Biochemist: The target is an RCK C-terminal domain-containing protein from a Clostridiales bacterium.

Target sequence: MKNNKKAEEESESSGKIIIEVPVCADSQIDNKMLKDIKLPENCLVVSIKRGNKEIIPRGNVLIKSGDILILLVNEKEEALMKERLLNMTGKPII

Starting nanobody, numbered sequentially: QVKLQQSGGGLVQPGGSLRLSCAASESLSNIDAMGWYRQAPGNQRELVATITSSGSTKYADSVKGRFTISRDNAKNTVYLQMNNLEPGDTAVYYCNLLVMVPGGDADRYWGQGTQVTVSS

Folding the sequences together gives this model.
Amino acid sequence: MKNNKKAEEESESSGKIIIEVPVCADSQIDNKMLKDIKLPENCLVVSIKRGNKEIIPRGNVLIKSGDILILLVNEKEEALMKERLLNMTGKPII
Amino acid sequence: QVKLQQSGGGLVQPGGSLRLSCAASESLSNIDAMGWYRQAPGNQRELVATITSSGSTKYADSVKGRFTISRDNAKNTVYLQMNNLEPGDTAVYYCNLLVMVPGGDADRYWGQGTQVTVSS
């Protein structure tokens, strides 16, 4: 029988949360434009913190090491999204 | 299409307080994130504060401890409480609502802007 918890699912928050992910040097996305990066589905860059500035993410913004990506993700997917994003933005472990 | 109506700006002395409001024409229940941005003359628009559908918040470093973002879903309104205002807070403030769509993209809705001026 299909799950009859539709009302429970509607009352369950499909809420979004913010995570912050730093961009490391020589990462997969270092020196690439935002429009050229293939981010995981169901995440969105809301802002880019560069030093003391908050940059509105536009497709032609060049991502640089030292940036902190401010992303909106599903709360239920937080751990998986952090892992995937860190693989894209972090240095490989030697 | 969501329409946004802002209010609450104006002239205030340093150290004063203002509360900005942004009323949406439709329910906030489907909105993934709500935020406030500001733009001073000669500068690019910058994020000031955002609140997500789960209640998670983010503030620019320059406003932490002084500004508070909140929402009232019953009134379809998002607020920015601004305390201990400084001349550097002078800007046009824009509210923004964001709805994520499939494929990692979003529909973004902007308010008309409201002037905040902090001057003695």

All structures and binding effects here are computed rather than measured, so they may be mistaken.

What does D32Y+M100V, in CDR1 and CDR3, do in the first round?

Structural biologist: It brings a large predicted loss. D32 forms a salt bridge with target K16, while M100 lies against target K16, N42, C43, L44 and L72. The variant cannot be placed reliably, so neither swap can be singled out.

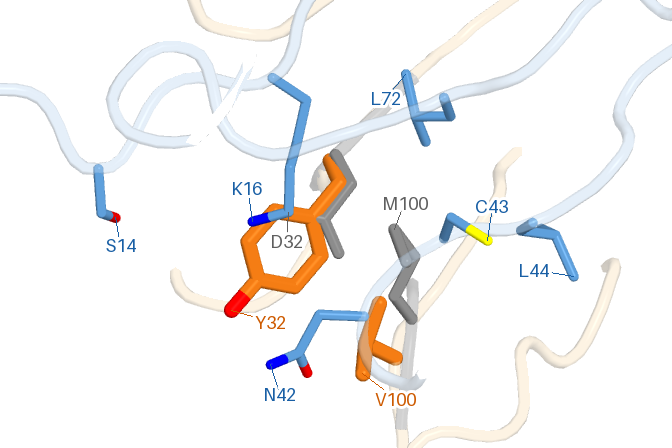
D32Y+M100V is overlaid on the earlier pose near target K16, L44 and L72, with old side chains gray, new ones orange and target residues blue. Here and below, any dashes link polar atoms that lie close in one sampled model; the text counts only contacts that most of the models share.

Biochemist: What about V101L+G104N, both in CDR3?

Structural biologist: Predicted affinity is much higher, and this becomes the incumbent. G104 only grazes the target, whereas N104 meets target L39 and hydrogen-bonds to the backbone of P40 and C43. Framework A60 also gains contact with target E54. Position 101 makes no lasting contact either way, which suggests the asparagine matters, though this round cannot separate the swaps.

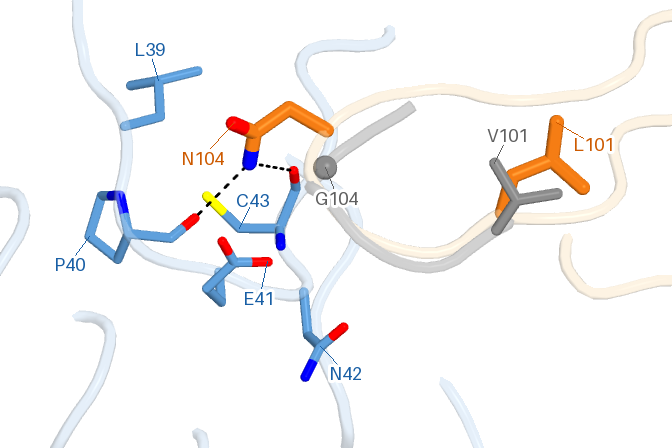
V101L+G104N is shown with target L39, P40 and C43.

Biochemist: And S54I, in CDR2?

Structural biologist: Predicted affinity is essentially unchanged. Isoleucine adds contact with target I17 and E75, but binder positions 53 and 54 lose their hydrogen bonds to the target's K16 backbone. The effects may cancel, and the incumbent stays.

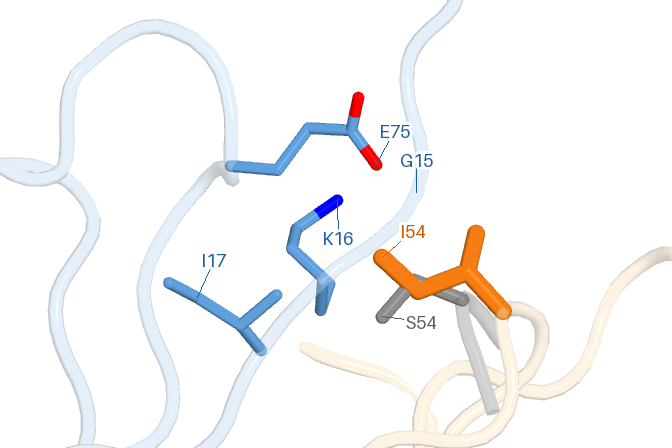
S54I is shown with target G15, K16, I17 and E75.

Biochemist: How does S53P+S56D fare in the same loop?

Structural biologist: It is far less likely to bind, by the model. D56 keeps serine's contacts with target I17 and I18. Proline has no hydroxyl to bond with the target's K16 backbone, and binder S54 loses its backbone pairing there too. A distorted loop is plausible, although the added charge could contribute.

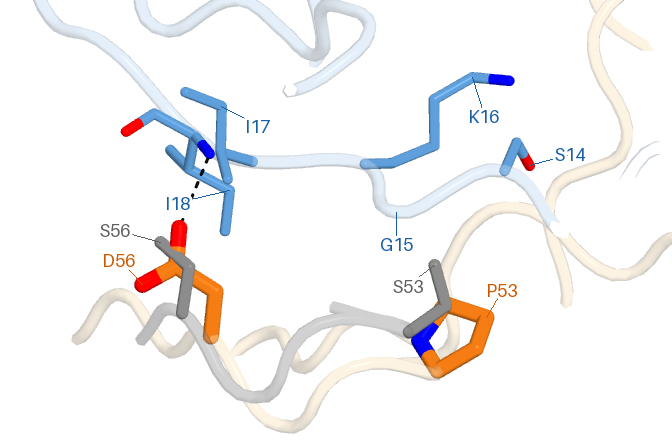
S53P+S56D appears beside target K16, I17 and I18.

Biochemist: What comes of S56Y+K58I, also in CDR2?

Structural biologist: A predicted loss. Both new side chains touch the target's hydrophobic residues, but position 56 gives up a hydrogen bond to the target's I18 backbone, and 58 loses its salt bridge with target E54 and contact with E20. Nonpolar contact apparently does not compensate.

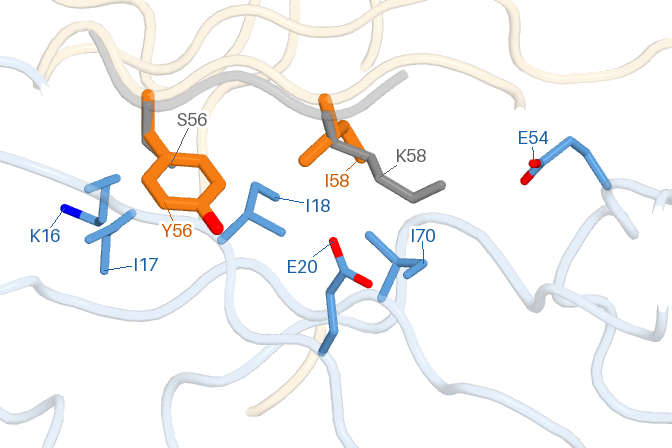
S56Y+K58I is drawn with target I17, I18, E20, E54 and I70.

Biochemist: And T52A, in CDR2?

Structural biologist: That gives a predicted gain and joins the incumbent. Alanine still sits against target K16, I17 and I18, but lacks threonine's hydrogen bond to the K16 backbone and its contact with L72. Those losses do not explain a gain; perhaps a smaller residue fits more easily against this strand.

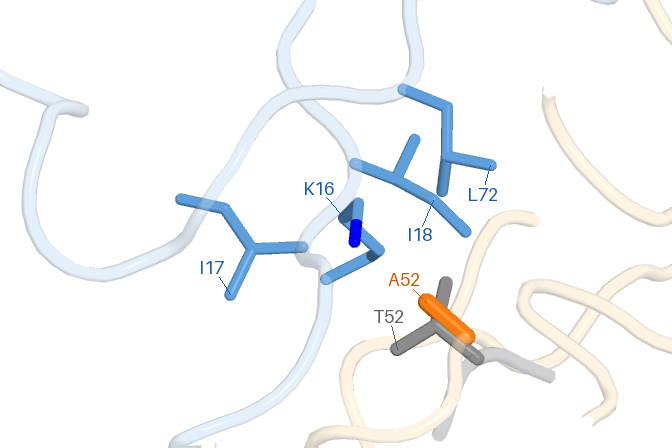
T52A is shown with target K16, I17, I18 and L72.

Biochemist: What does D32N do in CDR1?

Structural biologist: Predicted affinity is much lower. Asparagine still touches target K16 but cannot form the salt bridge. More distant contacts go too, including binder K58's bridge to target E54. Since the side chain's size hardly changes, the negative charge seems to be what matters.

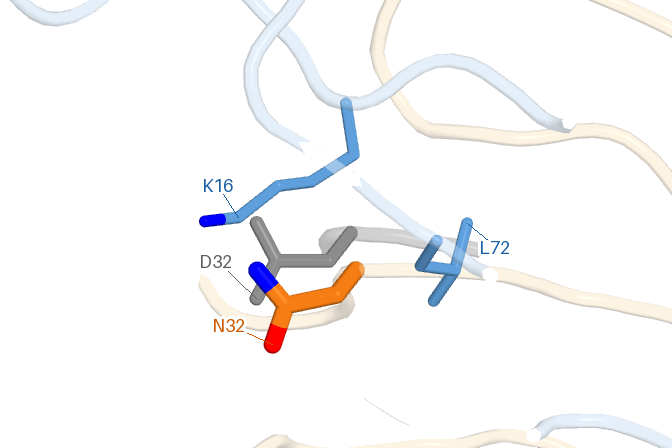
D32N appears with target K16 and L72.

Biochemist: How about S53Y+L98V, spanning CDR2 and CDR3?

Structural biologist: The predicted loss is large. Tyrosine forfeits the hydrogen bond to the target's K16 backbone and only brushes target S14. Leucine rests on target L44 and V46, while the shorter valine scarcely reaches L44. Binder D32, A33 and A52 also lose packing, and either swap could be responsible.

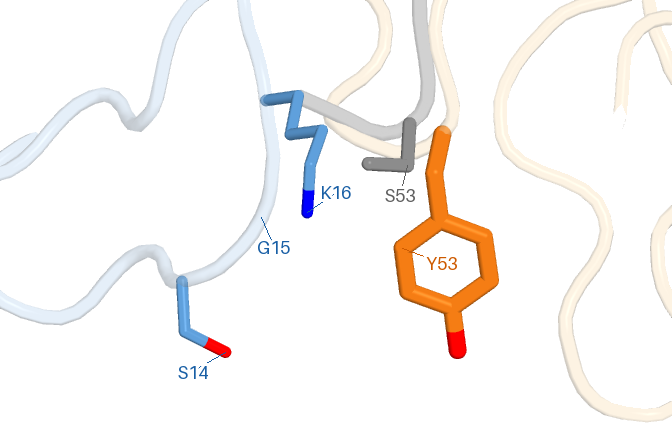
S53Y is shown with target S14, G15 and K16.

Biochemist: And M100L, in CDR3?

Structural biologist: By the model, it is less likely to bind. Leucine keeps contact with target K16, N42 and L44 but loses C43 and L72. Methionine's longer, unbranched chain probably spans this patch better.

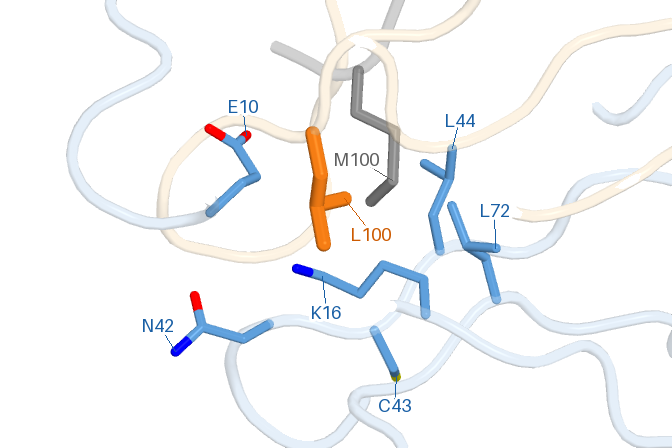
M100L is drawn among target K16, N42, C43, L44 and L72.

Biochemist: What happens with S54G+D105E, in CDR2 and CDR3?

Structural biologist: Predicted affinity holds level, so neither is kept. Glycine retains the backbone-to-backbone bond with target K16 while losing serine's side-chain bond. Either acid at 105 only skims target L44. Binder G103 loses a hydrogen bond to target E41, with no evident net cost.

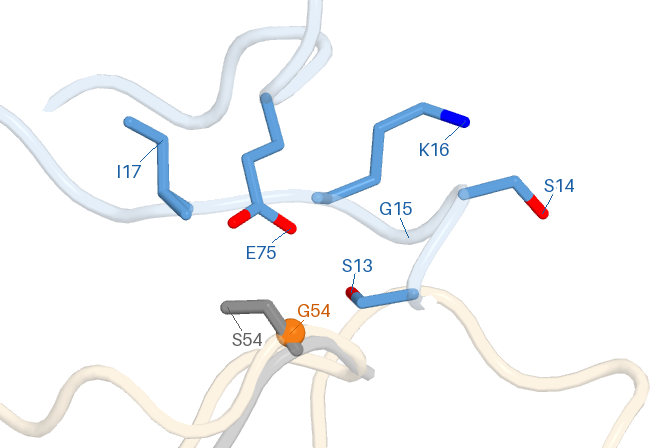
S54G appears with target G15, K16 and I17.

Biochemist: And the CDR3 reversion N104G?

Structural biologist: It causes a large predicted loss. The contact with target L39 and the hydrogen bonds to the P40 and C43 backbone disappear, as does binder G103's bond to target E41. Because binder L101 remains, this round isolates the asparagine, whose amide likely fastens CDR3 to the target loop.

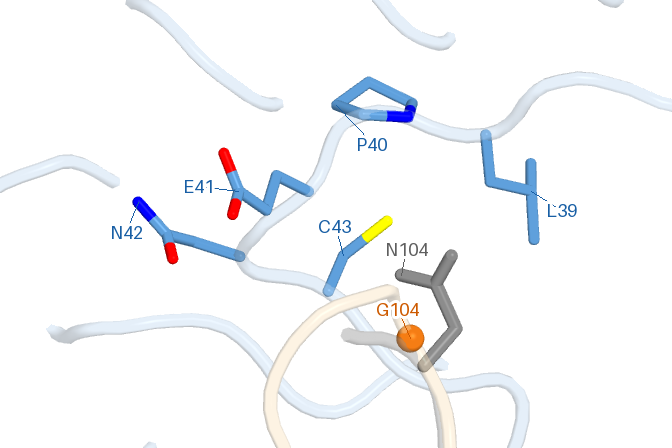
N104G is shown with target L39, P40, E41 and C43.

Biochemist: What about I51M+A106V, in CDR2 and CDR3?

Structural biologist: Predicted affinity falls steeply. Position 51 goes from no stable contact to grazing target I18, and 106 touches target L44 as before. Binder N104 loses contact with target L39, but these small changes do not readily explain so large a drop.

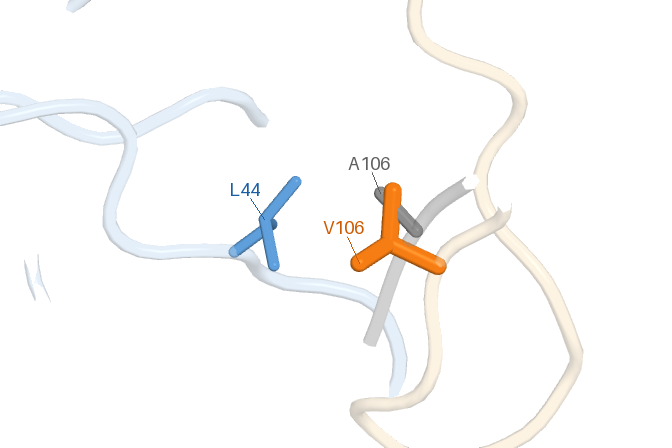
A106V is drawn beside target L44.

Biochemist: What does S54G do alone?

Structural biologist: It makes no real predicted difference, and serine stays. The backbone bond to target K16 again survives, so this CDR2 hydroxyl appears dispensable.

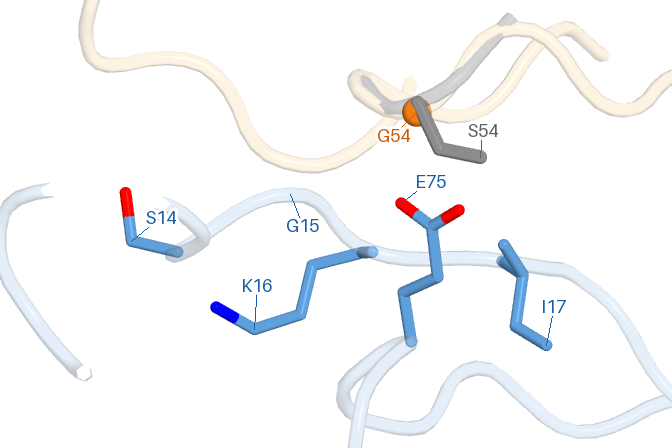
S54G is shown with target G15, K16, I17 and E75.

Biochemist: And S53R, next door?

Structural biologist: The model makes binding far less likely. Serine hydrogen-bonds to the target's K16 backbone, while the arginine variant has no trustworthy placement. The earlier proline and tyrosine rounds are consistent with a need for a small hydrogen-bond donor here, though each included another swap.

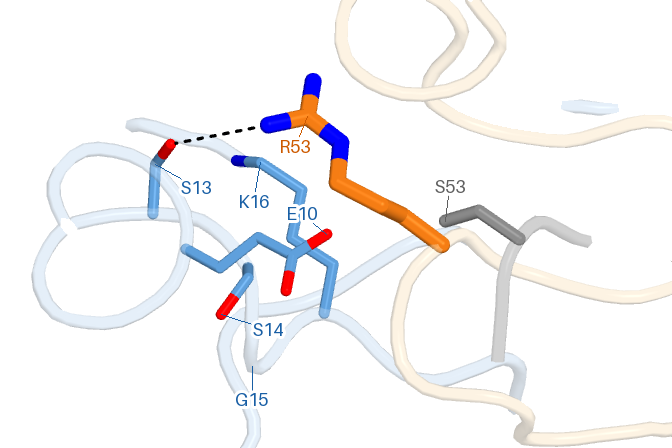
S53R appears with target S14, G15 and K16.

Biochemist: How does K58Y fare in CDR2?

Structural biologist: Predicted affinity is higher, and the incumbent takes it on. Tyrosine keeps lysine's contacts with target I18 and I70, lies against E20 and E54, and replaces the E54 salt bridge with a hydrogen bond. A ring with a polar tip seems suited to this boundary between hydrophobic and acidic residues.

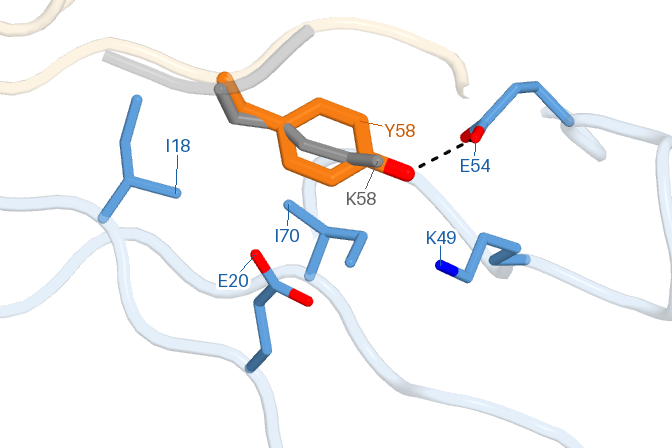
K58Y is shown with target I18, E20, E54 and I70.

Biochemist: What follows from Y58Q+L98F, in CDR2 and CDR3?

Structural biologist: A large predicted loss. Glutamine hydrogen-bonds to target E20 but lets go of E54. Phenylalanine presses against target L44 and V46, where the incumbent's leucine only brushes L44. Losing tyrosine, crowding at 98, or both could be the cause.

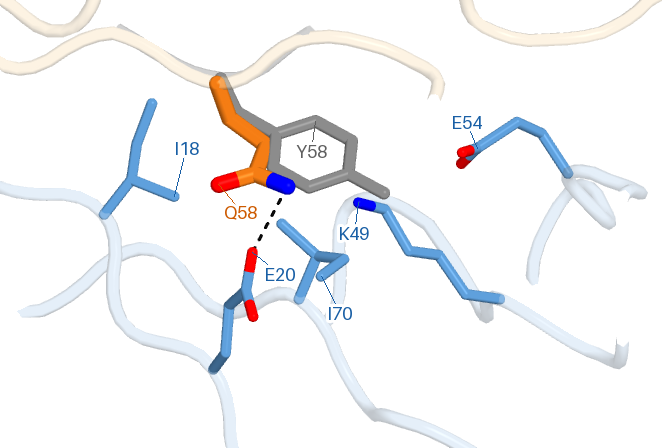
Y58Q is drawn with target I18, E20, E54 and I70.

Biochemist: And D105I, in CDR3?

Structural biologist: Predicted affinity is about the same, so aspartate stays. Both side chains hardly reach target L44, which may explain the tolerance, although binder G103 loses its hydrogen bonds to target E41 and N42.

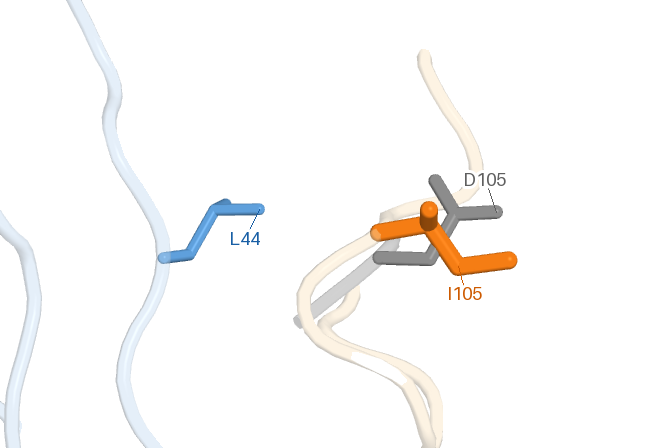
D105I appears beside target L44.

Biochemist: What about A52F, in CDR2?

Structural biologist: It is much less likely to bind, by the model. Phenylalanine keeps target I18 and reaches L72 but loses K16 and I17, while binder A33, T50 and S56 lose packing. The ring probably wedges the surfaces apart, consistent with alanine outperforming threonine.

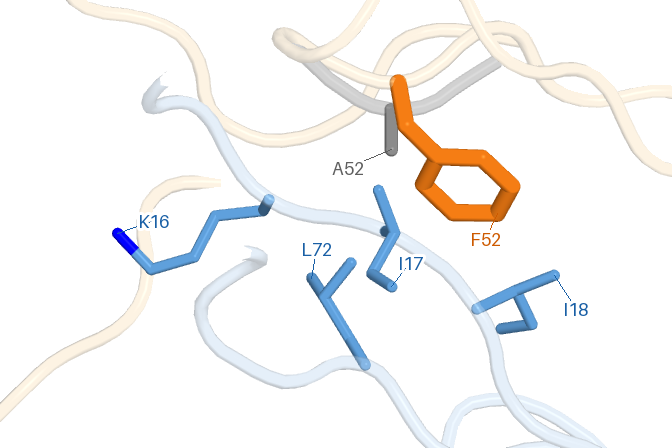
A52F is shown with target K16, I17, I18 and L72.

Biochemist: And R108I, in CDR3?

Structural biologist: There is no appreciable predicted change, and the incumbent stands. Arginine only skirts target L44 and V45, and isoleucine makes no persistent contact, suggesting a peripheral position. Framework R45 loses contact with target I56 without an evident penalty.

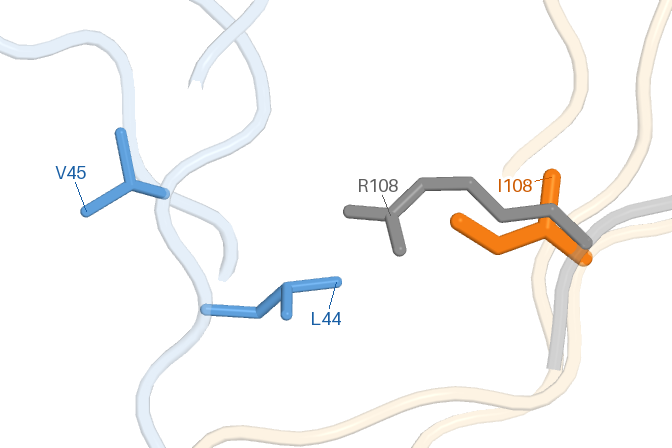
R108I is drawn with target L44 and V45.

Biochemist: Which design comes out best overall?

Structural biologist: The one carrying T52A+K58Y+V101L+G104N. Its predicted affinity is much higher than the starting nanobody's, and its interface is modelled with confidence.

Final sequence: QVKLQQSGGGLVQPGGSLRLSCAASESLSNIDAMGWYRQAPGNQRELVATIASSGSTYYADSVKGRFTISRDNAKNTVYLQMNNLEPGDTAVYYCNLLVMLPGNDADRYWGQGTQVTVSS

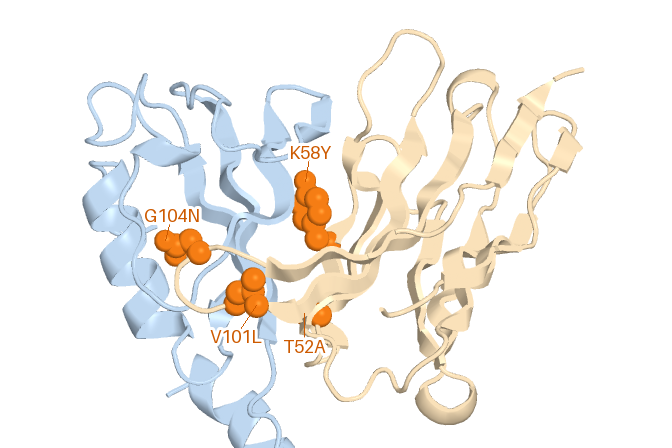
The final complex shows the target in pale blue and the binder in pale orange, with side chains that differ from the start as orange spheres.

Biochemist: So what does this target want from a binder?

Structural biologist: The predictions favor hydrogen bonds to its exposed backbone, arranged around closely fitted hydrophobic contacts. Along the target's K16 to I18 strand, that means a small residue at binder position 52, serine at 53, and a negative charge at 32 to pair with the lysine. In CDR3, they favor flexible methionine at 100, reaching target C43 and L72, and asparagine at 104, bonding to the target's P40 and C43 backbone. At binder position 58, tyrosine covers target I18 and I70 while bonding to E54.

Binder positions 54, 105 and 108 tolerate the swaps tried, without predicted benefit. The predictions argue against bulk at 52 or 53, neutralizing 32, branching at 100 and removing the amide at 104.